Reading an antibody interface on a core-binding domain, substitution by substitution

This site asks a binder to handle several kinds of chemistry at once. Acidic side chains crowd one stretch, lysines line a nearby loop, and methionine, leucine and histidine offer a less polar patch. Polar groups that give up water at an interface need new partners, while nonpolar groups need a close fit. The target is a core-binding (CB) domain-containing protein from Fodinibius, possibly just one domain of it, and the binder is an antibody Fv.

Target sequence: MAQSPLLSKMRTEIRRQQYSYFTERAYIKWVVQFVKYHNMQHPSELDEEDVLRFLIYLEENKEYSLPIQKQALCALLFLYDRILNKPLKTLSRPQVFES

Starting Fv: VH: QVQLVQSGAEVKKPGSSVKVSCKASGGSISDHETSWVRQAPGQGLEWMGWIMPDFGEINYAQKFQGRVIITADESSNTAYMELNSLKSEDTAVYYCAKRGADEVEVGSYTRRIIREIWGQGTMVTVSS VL: DIVLTQTPLSLPVSLGDQASISCRSSQSEDDSNGPLYVHWYLQKPGQSPKLLIYKISKRASGVPDRFSGSGSGTDFTLKISRVEAEDLGVYFCSQQASTSEITFGAGTKLELK

In silico complex, binder last:
């Protein structure tokens, strides 16, 4: 995963958007965890149902707080929208990310 | 659509190596995972490993660890499986298989439906 | 290591029959509550395997709705509501473990009586 072309593309785009280093680390971490949760399935094979299943897993099995779950969702929305160009229409980003 | 065409049948001596190719057309070999599965005559399916170029990851079945090398060459759009130190028990048809996904609109959301394409198989015979 | 046990090994049918094939995993779902990657394949004589069902119950692209999958834990079932001649062949289940290792069952031959 450390030498993933997919994750390298993601890091480049996060930096182009001028997000913080902490956001970059968090987003990369969430995408890696999501892929591992789905037994290394490529995200292009997954859809909104699979993202929701991961978020439920974070709440029920890891007991992560709602703000942490929201960070994970933001990371995944970034992946699908900006990197894969396959936006998750029902889980579209909250208005809070517009400025 | 995506098609996978494998190299031709091979006859090998014990102790030698074989390298089977799997050329993709109608899609990129780098998209999604590519798996290698073999089938000995009259037997079931046996997974050997997969490669995921987007993740920079390769995973080998424990039985083949140390004997199998799986690679992908993006410039030729071809995946390869090399099996070393061949034994008569390695006589089998060797398949490559590649995943893909179709997008389907359902109301306001997009669903992804999996498709899996298999090569035609490559017979490898190991005999003295 | 996961072992998948398919039953029956041979299933004689008449065209139009309902068919049911069982796959049992030696390893229960771990307590991670992760998704189960259990798949079903059909291999017709002289052909490569074809994916029918993935993730227990989802039909692959182009697979008719007479095929359905179900199951949980260690027990999984493939059903064919009305067998057609093109459905004859050997059916394999597979499972991808959280270690990314993939295992196939030994197969079930669906054949005419």
């Amino acid at each position: 995963m450390a030498q993933s072309p997919l994750l390298s593309k993601m890091r480049t785009e996060i930096r182009r958007q001028q997000y913080s280093y902490f956001t970059e680390r968090a987003y990369i971490k969430w995408v890696v965890q999501f892929v591992k949760y789905h037994n290394m399935q490529h995200p292009s094979e997954l859809d909104e149902e699979d993202v929701l299943r991961f978020l439920i897993y974070l709440e029920e099995n890891k007991e992560y707080s709602l703000p942490i779950q929201k960070q994970a969702l933001c990371a995944l929305l970034f992946l699908y929208d900006r990197i894969l160009n396959k936006p998750l229409k029902t889980l579209s980003r909250p208005q809070v990310f517009e400025s | 659509q995506v098609q996978l065409v494998q190299s031709g049948a091979e006859v090998k001596k014990p102790g030698s190596s074989v390298k089977v190719s799997c050329k993709a057309s109608g899609g990129s070999i780098s998209d999604h995972e590519t798996s290698w599965v073999r089938q000995a005559p009259g037997q079931g399916l046996e997974w050997m490993g997969w490669i995921m170029p987007d993740f920079g990851e390769i995973n080998y079945a424990q039985k083949f660890q140390g004997r199998v090398i799986i690679t992908a060459d993006e410039s030729s759009n071809t995946a390869y499986m090399e099996l070393n130190s061949l034994k008569s028990e390695d006589t089998a048809v060797y398949y490559c298989a590649k995943r893909g996904a179709d997008e389907v609109e359902v109301g306001s959301y997009t669903r992804r439906i999996i498709r899996e394409i298999w090569g035609q198989g490559t017979m490898v015979t190991v005999s003295s | 290591d996961i072992v998948l046990t398919q039953t029956p090994l041979s299933l004689p049918v008449s065209l139009g029959d309902q068919a049911s094939i069982s796959c049992r995993s030696s390893q229960s779902e771990d307590d991670s509550n992760g998704p189960l990657y259990v798949h079903w394949y059909l291999q017709k004589p002289g052909q490569s395997p074809k994916l029918l069902i993935y993730k227990i119950s989802k039909r692959a692209s182009g697979v008719p709705d007479r095929f359905s999958g179900s199951g949980s834990g260690t027990d999984f079932t493939l059903k064919i509501s009305r067998v057609e001649a093109e459905d004859l062949g050997v059916y394999f289940c597979s499972q991808q473990a959280s270690t990314s290792e993939i295992t196939f069952g030994a197969g079930t031959k669906l054949e005419l009586k």

All structures and outcomes here are computed, so a ranking reflects predicted binding and no measurement. Binder residues carry H: or L: for the heavy or light chain, and target residues have no prefix. Numbering runs sequentially along each chain and follows no antibody scheme. Each trial modifies the working design, the best so far, and is compared with it.

The first trial, L:S32D + L:S100P, ranks about level with the starting design. L:S32 in CDR-L1 has no steady contact, and the aspartate only grazes Y57 and K62. L:S100 in CDR-L3 brushes N39 and M40, which the proline leaves behind. Both positions look peripheral, and the working design is unchanged.

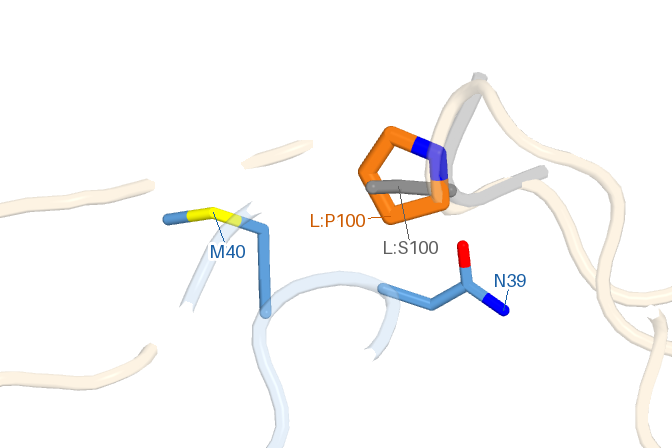
L:S100P near N39 and M40, with the old side chain in gray, the new one in orange and target residues in blue. Dashes in these pictures mark polar contacts in a single prediction; the text follows the consensus of the predictions, so the two can differ.

H:R112H, in CDR-H3, ranks far lower. The arginine lies against E45 and K86 and hydrogen bonds to the backbones of L46 and K86, while its own backbone bonds to D47. With histidine, no reliable pose emerges. A short, rigid ring probably cannot follow the arginine's path, though without a pose this is only an inference.

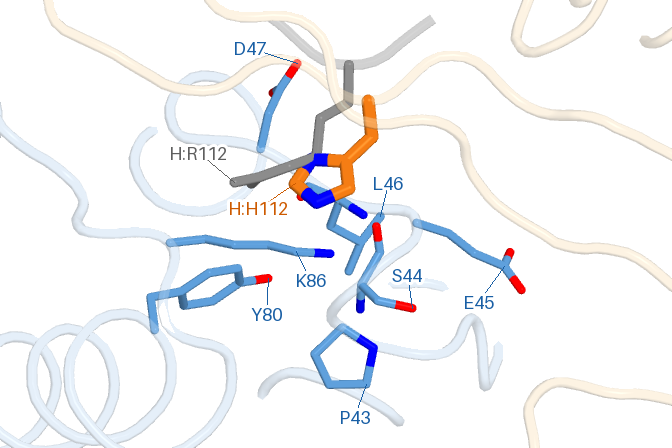
H:R112H beside the P43 to D47 stretch, Y80 and K86.

The pair H:R112A + L:A97G ranks lower. Alanine keeps the backbone bond to D47 but gives up the arginine's side-chain contacts. In CDR-L3, glycine loses the backbone bond from L:A97 to N39 and only skims that residue. Either loss could matter, and the pair is dropped.

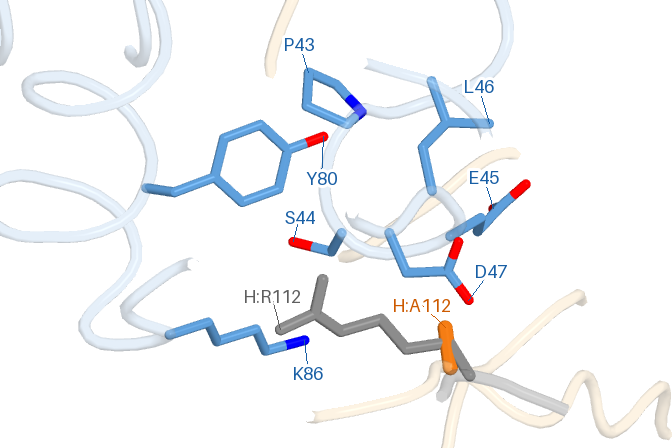
H:R112A with P43 through D47, Y80 and K86.

In CDR-H2, H:D54T + H:E57F ranks far lower. H:D54 normally uses its backbone to hydrogen bond with S4 and L6, packs against L6 and H42, and also bonds to H42. H:E57 bonds to the backbone of M1 and rests on M1 and M40. The variant has no dependable pose. Removing both carboxylates may unsettle this loop's hold on the target's N-terminus, but their shares cannot be separated.

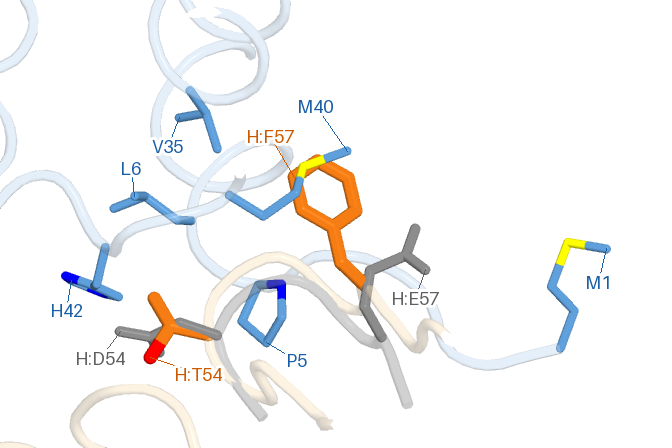
H:D54T + H:E57F among M1, P5, L6, V35, M40 and H42.

H:E57P alone also ranks far lower, and the complex cannot be placed with confidence. Proline has no side-chain group to bond with M1, and its ring restricts the backbone, so it may distort CDR-H2 as well.

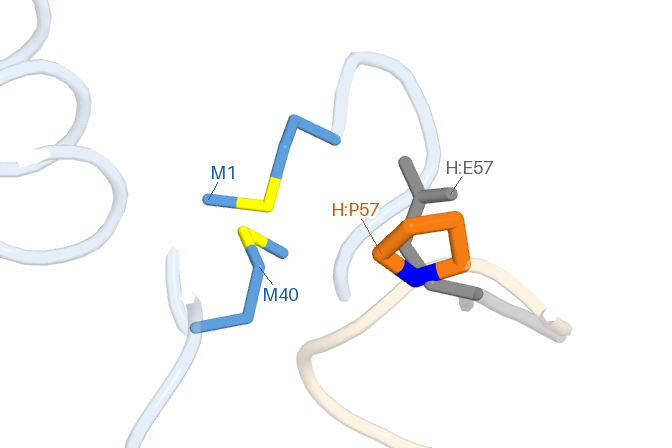
H:E57P laid onto the earlier design's pose, with M1 and M40.

With H:E57L, the design ranks lower. Leucine loses the contacts with M1 and makes only glancing contact with M40, although nearby H:F55 gains packing against L7. A nonpolar side chain might seem suited to methionines, but the glutamate's reach and hydrogen bond apparently serve better here. The starting sequence remains the working design.

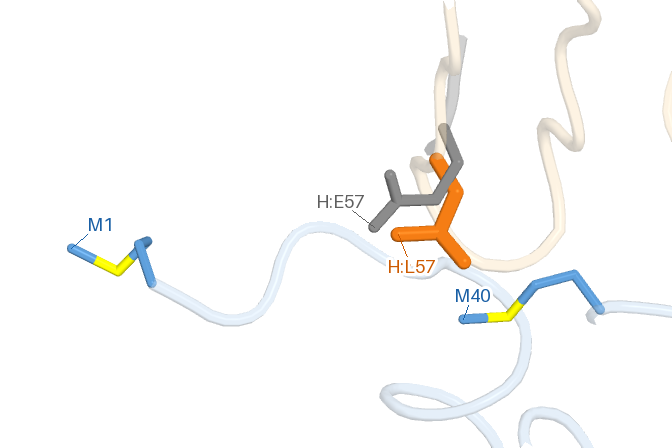
H:E57L next to M1 and M40.

H:E103T, in CDR-H3, ranks higher and becomes the working design. The glutamate only grazes K86, and the threonine has no steady contact at all. The gains appear further along the loop, where H:E105 now packs against K89 and the backbone of H:T110 bonds to E48. Perhaps the loop settles better without a poorly paired charge near an acidic surface, but the contacts at H:103 itself do not explain the result.

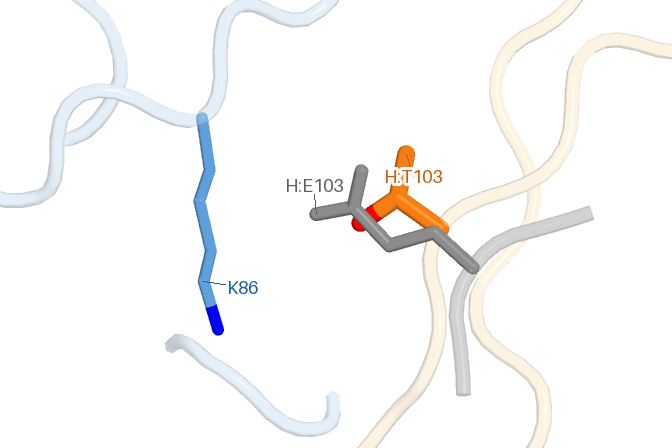
H:E103T and the target's K86.

The combination H:F55L + L:A97G ranks higher, and both substitutions are carried forward. In CDR-H2, the phenylalanine spreads across M1, L6, V35, H42 and P43, whereas leucine keeps only L6 and H42. The glycine again gives up the backbone bond to N39. Lost contacts do not explain a gain. A smaller side chain may seat more easily, or glycine may relax CDR-L3, but neither substitution is tested alone.

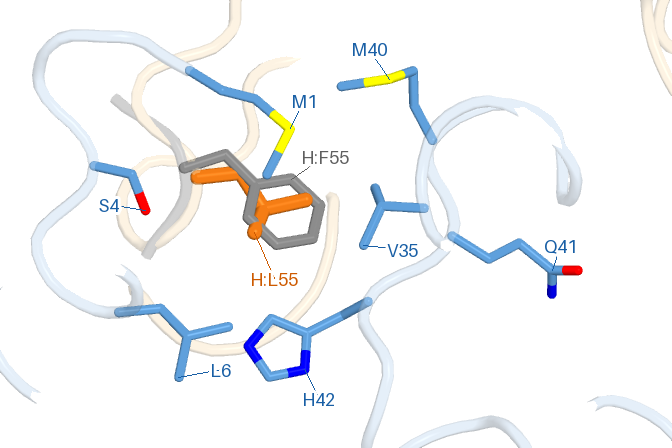
H:F55L with M1, S4, L6, V35, M40, Q41 and H42.

Back in CDR-H3, H:S108N + H:Y109F + H:R112E ranks far lower and is discarded. Beforehand, the backbone of H:S108 bonds to T90, H:Y109 lightly touches E48 and T90, and H:R112 lies along E45, L46, D47 and K86. Afterward there is no trustworthy pose. A new negative charge beside E45 and D47 is a plausible cause, though the other substitutions may contribute.

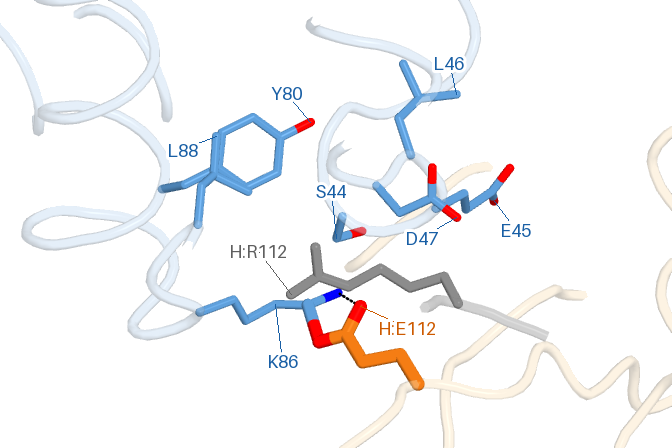
H:R112E beside S44 through D47, Y80, K86 and L88.

H:M52V + H:D54N + L:G34D likewise ranks far lower. In the working design, H:M52 of CDR-H2 joins H:D54 against H42, while L:G34 of CDR-L1 just reaches the target's Y37. The variant yields no convincing pose. Valine shortens the reach toward H42, asparagine keeps the aspartate's shape but changes its charge and hydrogen bonding, and replacing glycine restricts a loop. Any of these could be responsible.

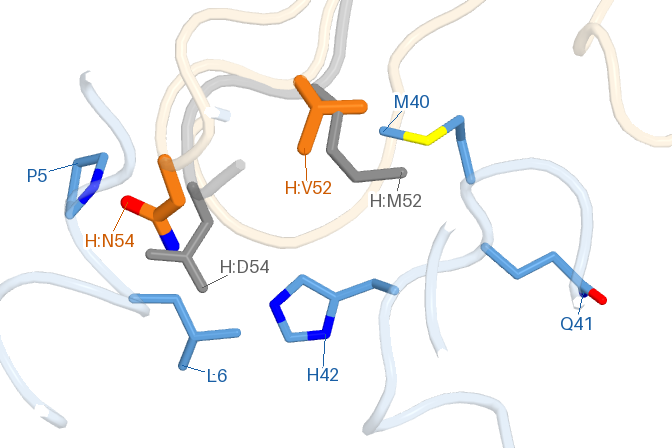
H:D54N and H:M52V laid onto the earlier design's pose, with P5, L6, M40, Q41 and H42.

The design carrying H:I114K + L:Y37D ranks lower and is set aside. In CDR-H3, isoleucine's packing against E45 gives way to a lysine hydrogen bond with Q41, with no salt bridge to E45. In CDR-L1, the tyrosine's bond to R53 is replaced by an aspartate bond to N39. Elsewhere, H:H32 loses its packing on S44 and its bond to E45, and H:T110 lets go of E48. The new polar contacts seem too little to repay these losses.

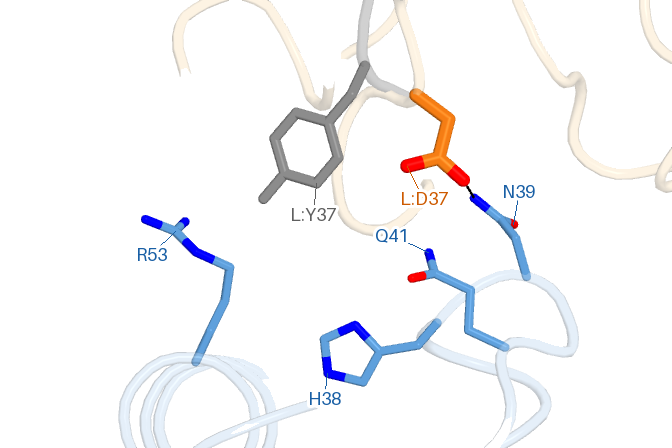
L:Y37D near H38, N39, Q41 and R53.

H:E57S + H:R112A ranks about the same, so the working design stays. Serine loses M1 and hardly reaches M40. Alanine sheds the arginine's bonds to L46 and K86 but still touches E45 and keeps the backbone bond to D47. Meanwhile H:T103 packs and hydrogen bonds with K86, and H:T110 bonds to the backbone of P87. These gains may offset the losses, and they suggest that alanine is easier to accommodate now that threonine occupies H:103.

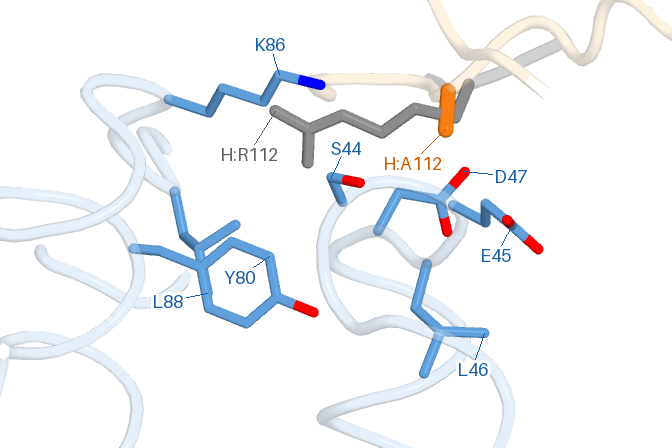
H:R112A with S44 through D47, Y80, K86 and L88.

For H:Y109F + H:R112W, the design ranks lower and neither substitution is kept. Phenylalanine turns a light touch on T90 into packing, and tryptophan lies against L46, D47, Y80, K86 and L88. However, the hydrogen bonds at H:112 disappear, including the backbone bond to D47, as does the bond from H:T110 to E48. The bulky ring may keep the loop's backbone from its partners.

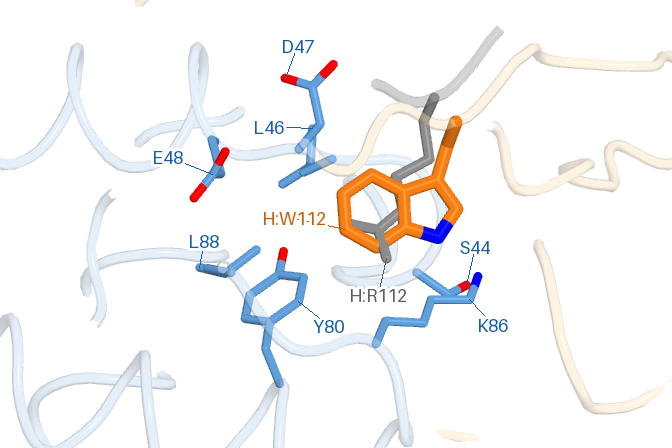
H:R112W among S44, L46, D47, E48, Y80, K86 and L88.

H:H32L + H:R112A + L:T99G ranks higher, and all three enter the working design. In CDR-H1, histidine packs against S44 and E45 and bonds to E45, while leucine gives up that bond and lies across H42 and E45. Alanine sits against D47 and keeps its backbone bond, and H:T103 again engages K86. H:R99 in CDR-H3 loses some packing on E45. Neither residue at L:99, in CDR-L3, makes steady contact. The leucine's new packing and the threonine's hold on K86 are plausible contributors, but the gain belongs to the set.

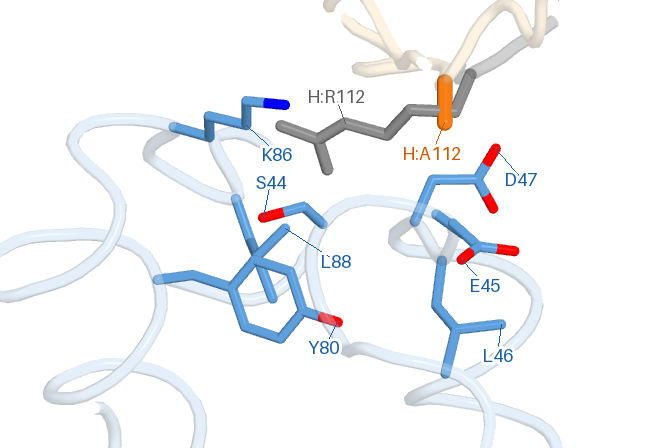
H:R112A shown with S44, E45, L46, D47, Y80, K86 and L88.

The trial H:L32P + H:T110Y + L:N33L ranks lower, leaving the working design as it is. Proline preserves the packing on H42 and E45, and L:33 in CDR-L1 stays marginal, skimming the target's Y37 and now Y57. Tyrosine at H:110 rests on K86 and P87 but forfeits the bonds to E48 and P87. H:R99 regains packing on E45 yet loses the salt bridge, H:M52 leaves H42, and H:S108 loses T90. Such scattered losses suggest that the loops have shifted.

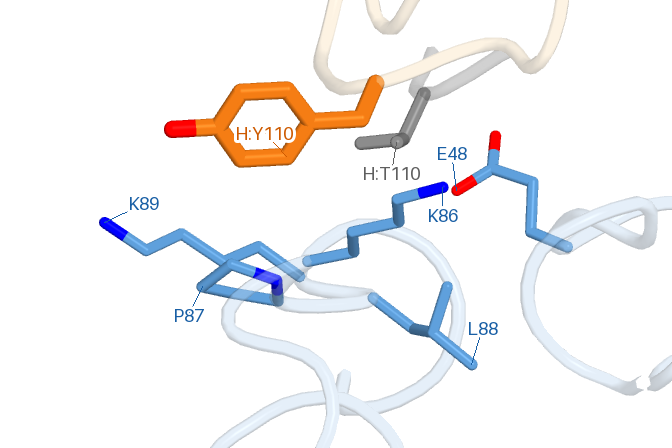
H:T110Y beside E48 and the K86 to K89 stretch.

H:L32H + L:N33D + L:S98A ranks lower and is not kept. The restored histidine bonds to S44 and E45 but does not pack against H42, and H:R99 again packs on E45. The light-chain positions remain at the fringe, with L:D33 grazing Y37 and Y57 and L:98 in CDR-L3 brushing N39 before and after. This fits a preference for leucine at H:32, although the accompanying substitutions prevent a clean comparison.

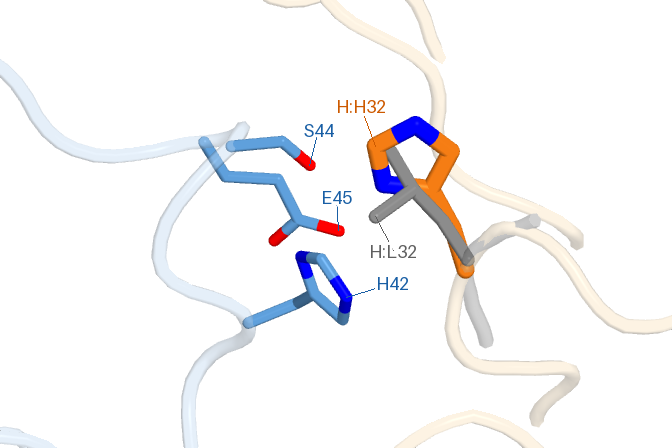
L:N33D and L:S98A aside, this view shows H:L32H with H42, S44 and E45.

The best design overall carries H:H32L + H:F55L + H:E103T + H:R112A + L:A97G + L:T99G. It ranks far higher than the start in predicted binding, and its modelled interface is confident.

Final Fv: VH: QVQLVQSGAEVKKPGSSVKVSCKASGGSISDLETSWVRQAPGQGLEWMGWIMPDLGEINYAQKFQGRVIITADESSNTAYMELNSLKSEDTAVYYCAKRGADTVEVGSYTRAIIREIWGQGTMVTVSS VL: DIVLTQTPLSLPVSLGDQASISCRSSQSEDDSNGPLYVHWYLQKPGQSPKLLIYKISKRASGVPDRFSGSGSGTDFTLKISRVEAEDLGVYFCSQQGSGSEITFGAGTKLELK

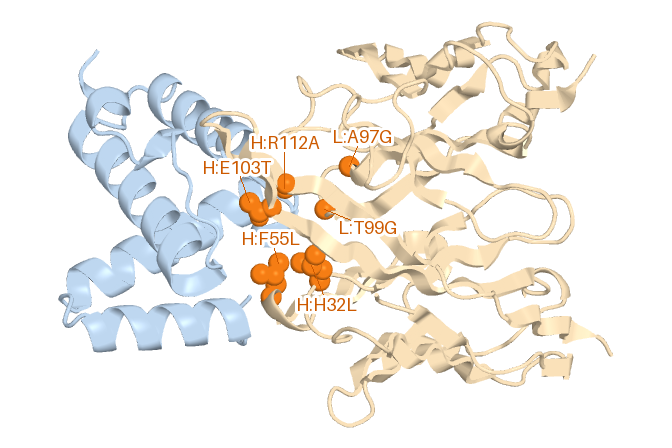
The whole final complex, with the target in pale blue, the binder in pale orange and side chains that differ from the start as orange spheres.

The predictions favor flexible nonpolar side chains around H42, supplied by H:L32, H:M52 and H:L55, with H:W50 resting on M40. Beside them, they favor keeping H:D54 against S4, L6 and H42, although it is never replaced alone. Glutamate is the preferred residue at H:57, with serine tolerated in one combination.

Along CDR-H3, the favored pattern lets the backbone reach D47, E48 and T90, with small residues at H:108, H:110 and H:112. Alanine at H:112 fares well only in designs where H:T103 engages K86. H:I114 supplies nonpolar packing against E45. The favored design also matches charges, pairing H:R99 with E45, H:E105 with K89, L:E29 with R53, L:K55 with D50 and L:K58 with E49, though none of these pairs is tested directly.

The predictions argue against proline or leucine at H:57 and histidine at H:112. From combined substitutions, they also caution against replacing H:D54, putting glutamate or tryptophan at H:112, and adding bulk at H:110 that trades hydrogen bonds for packing.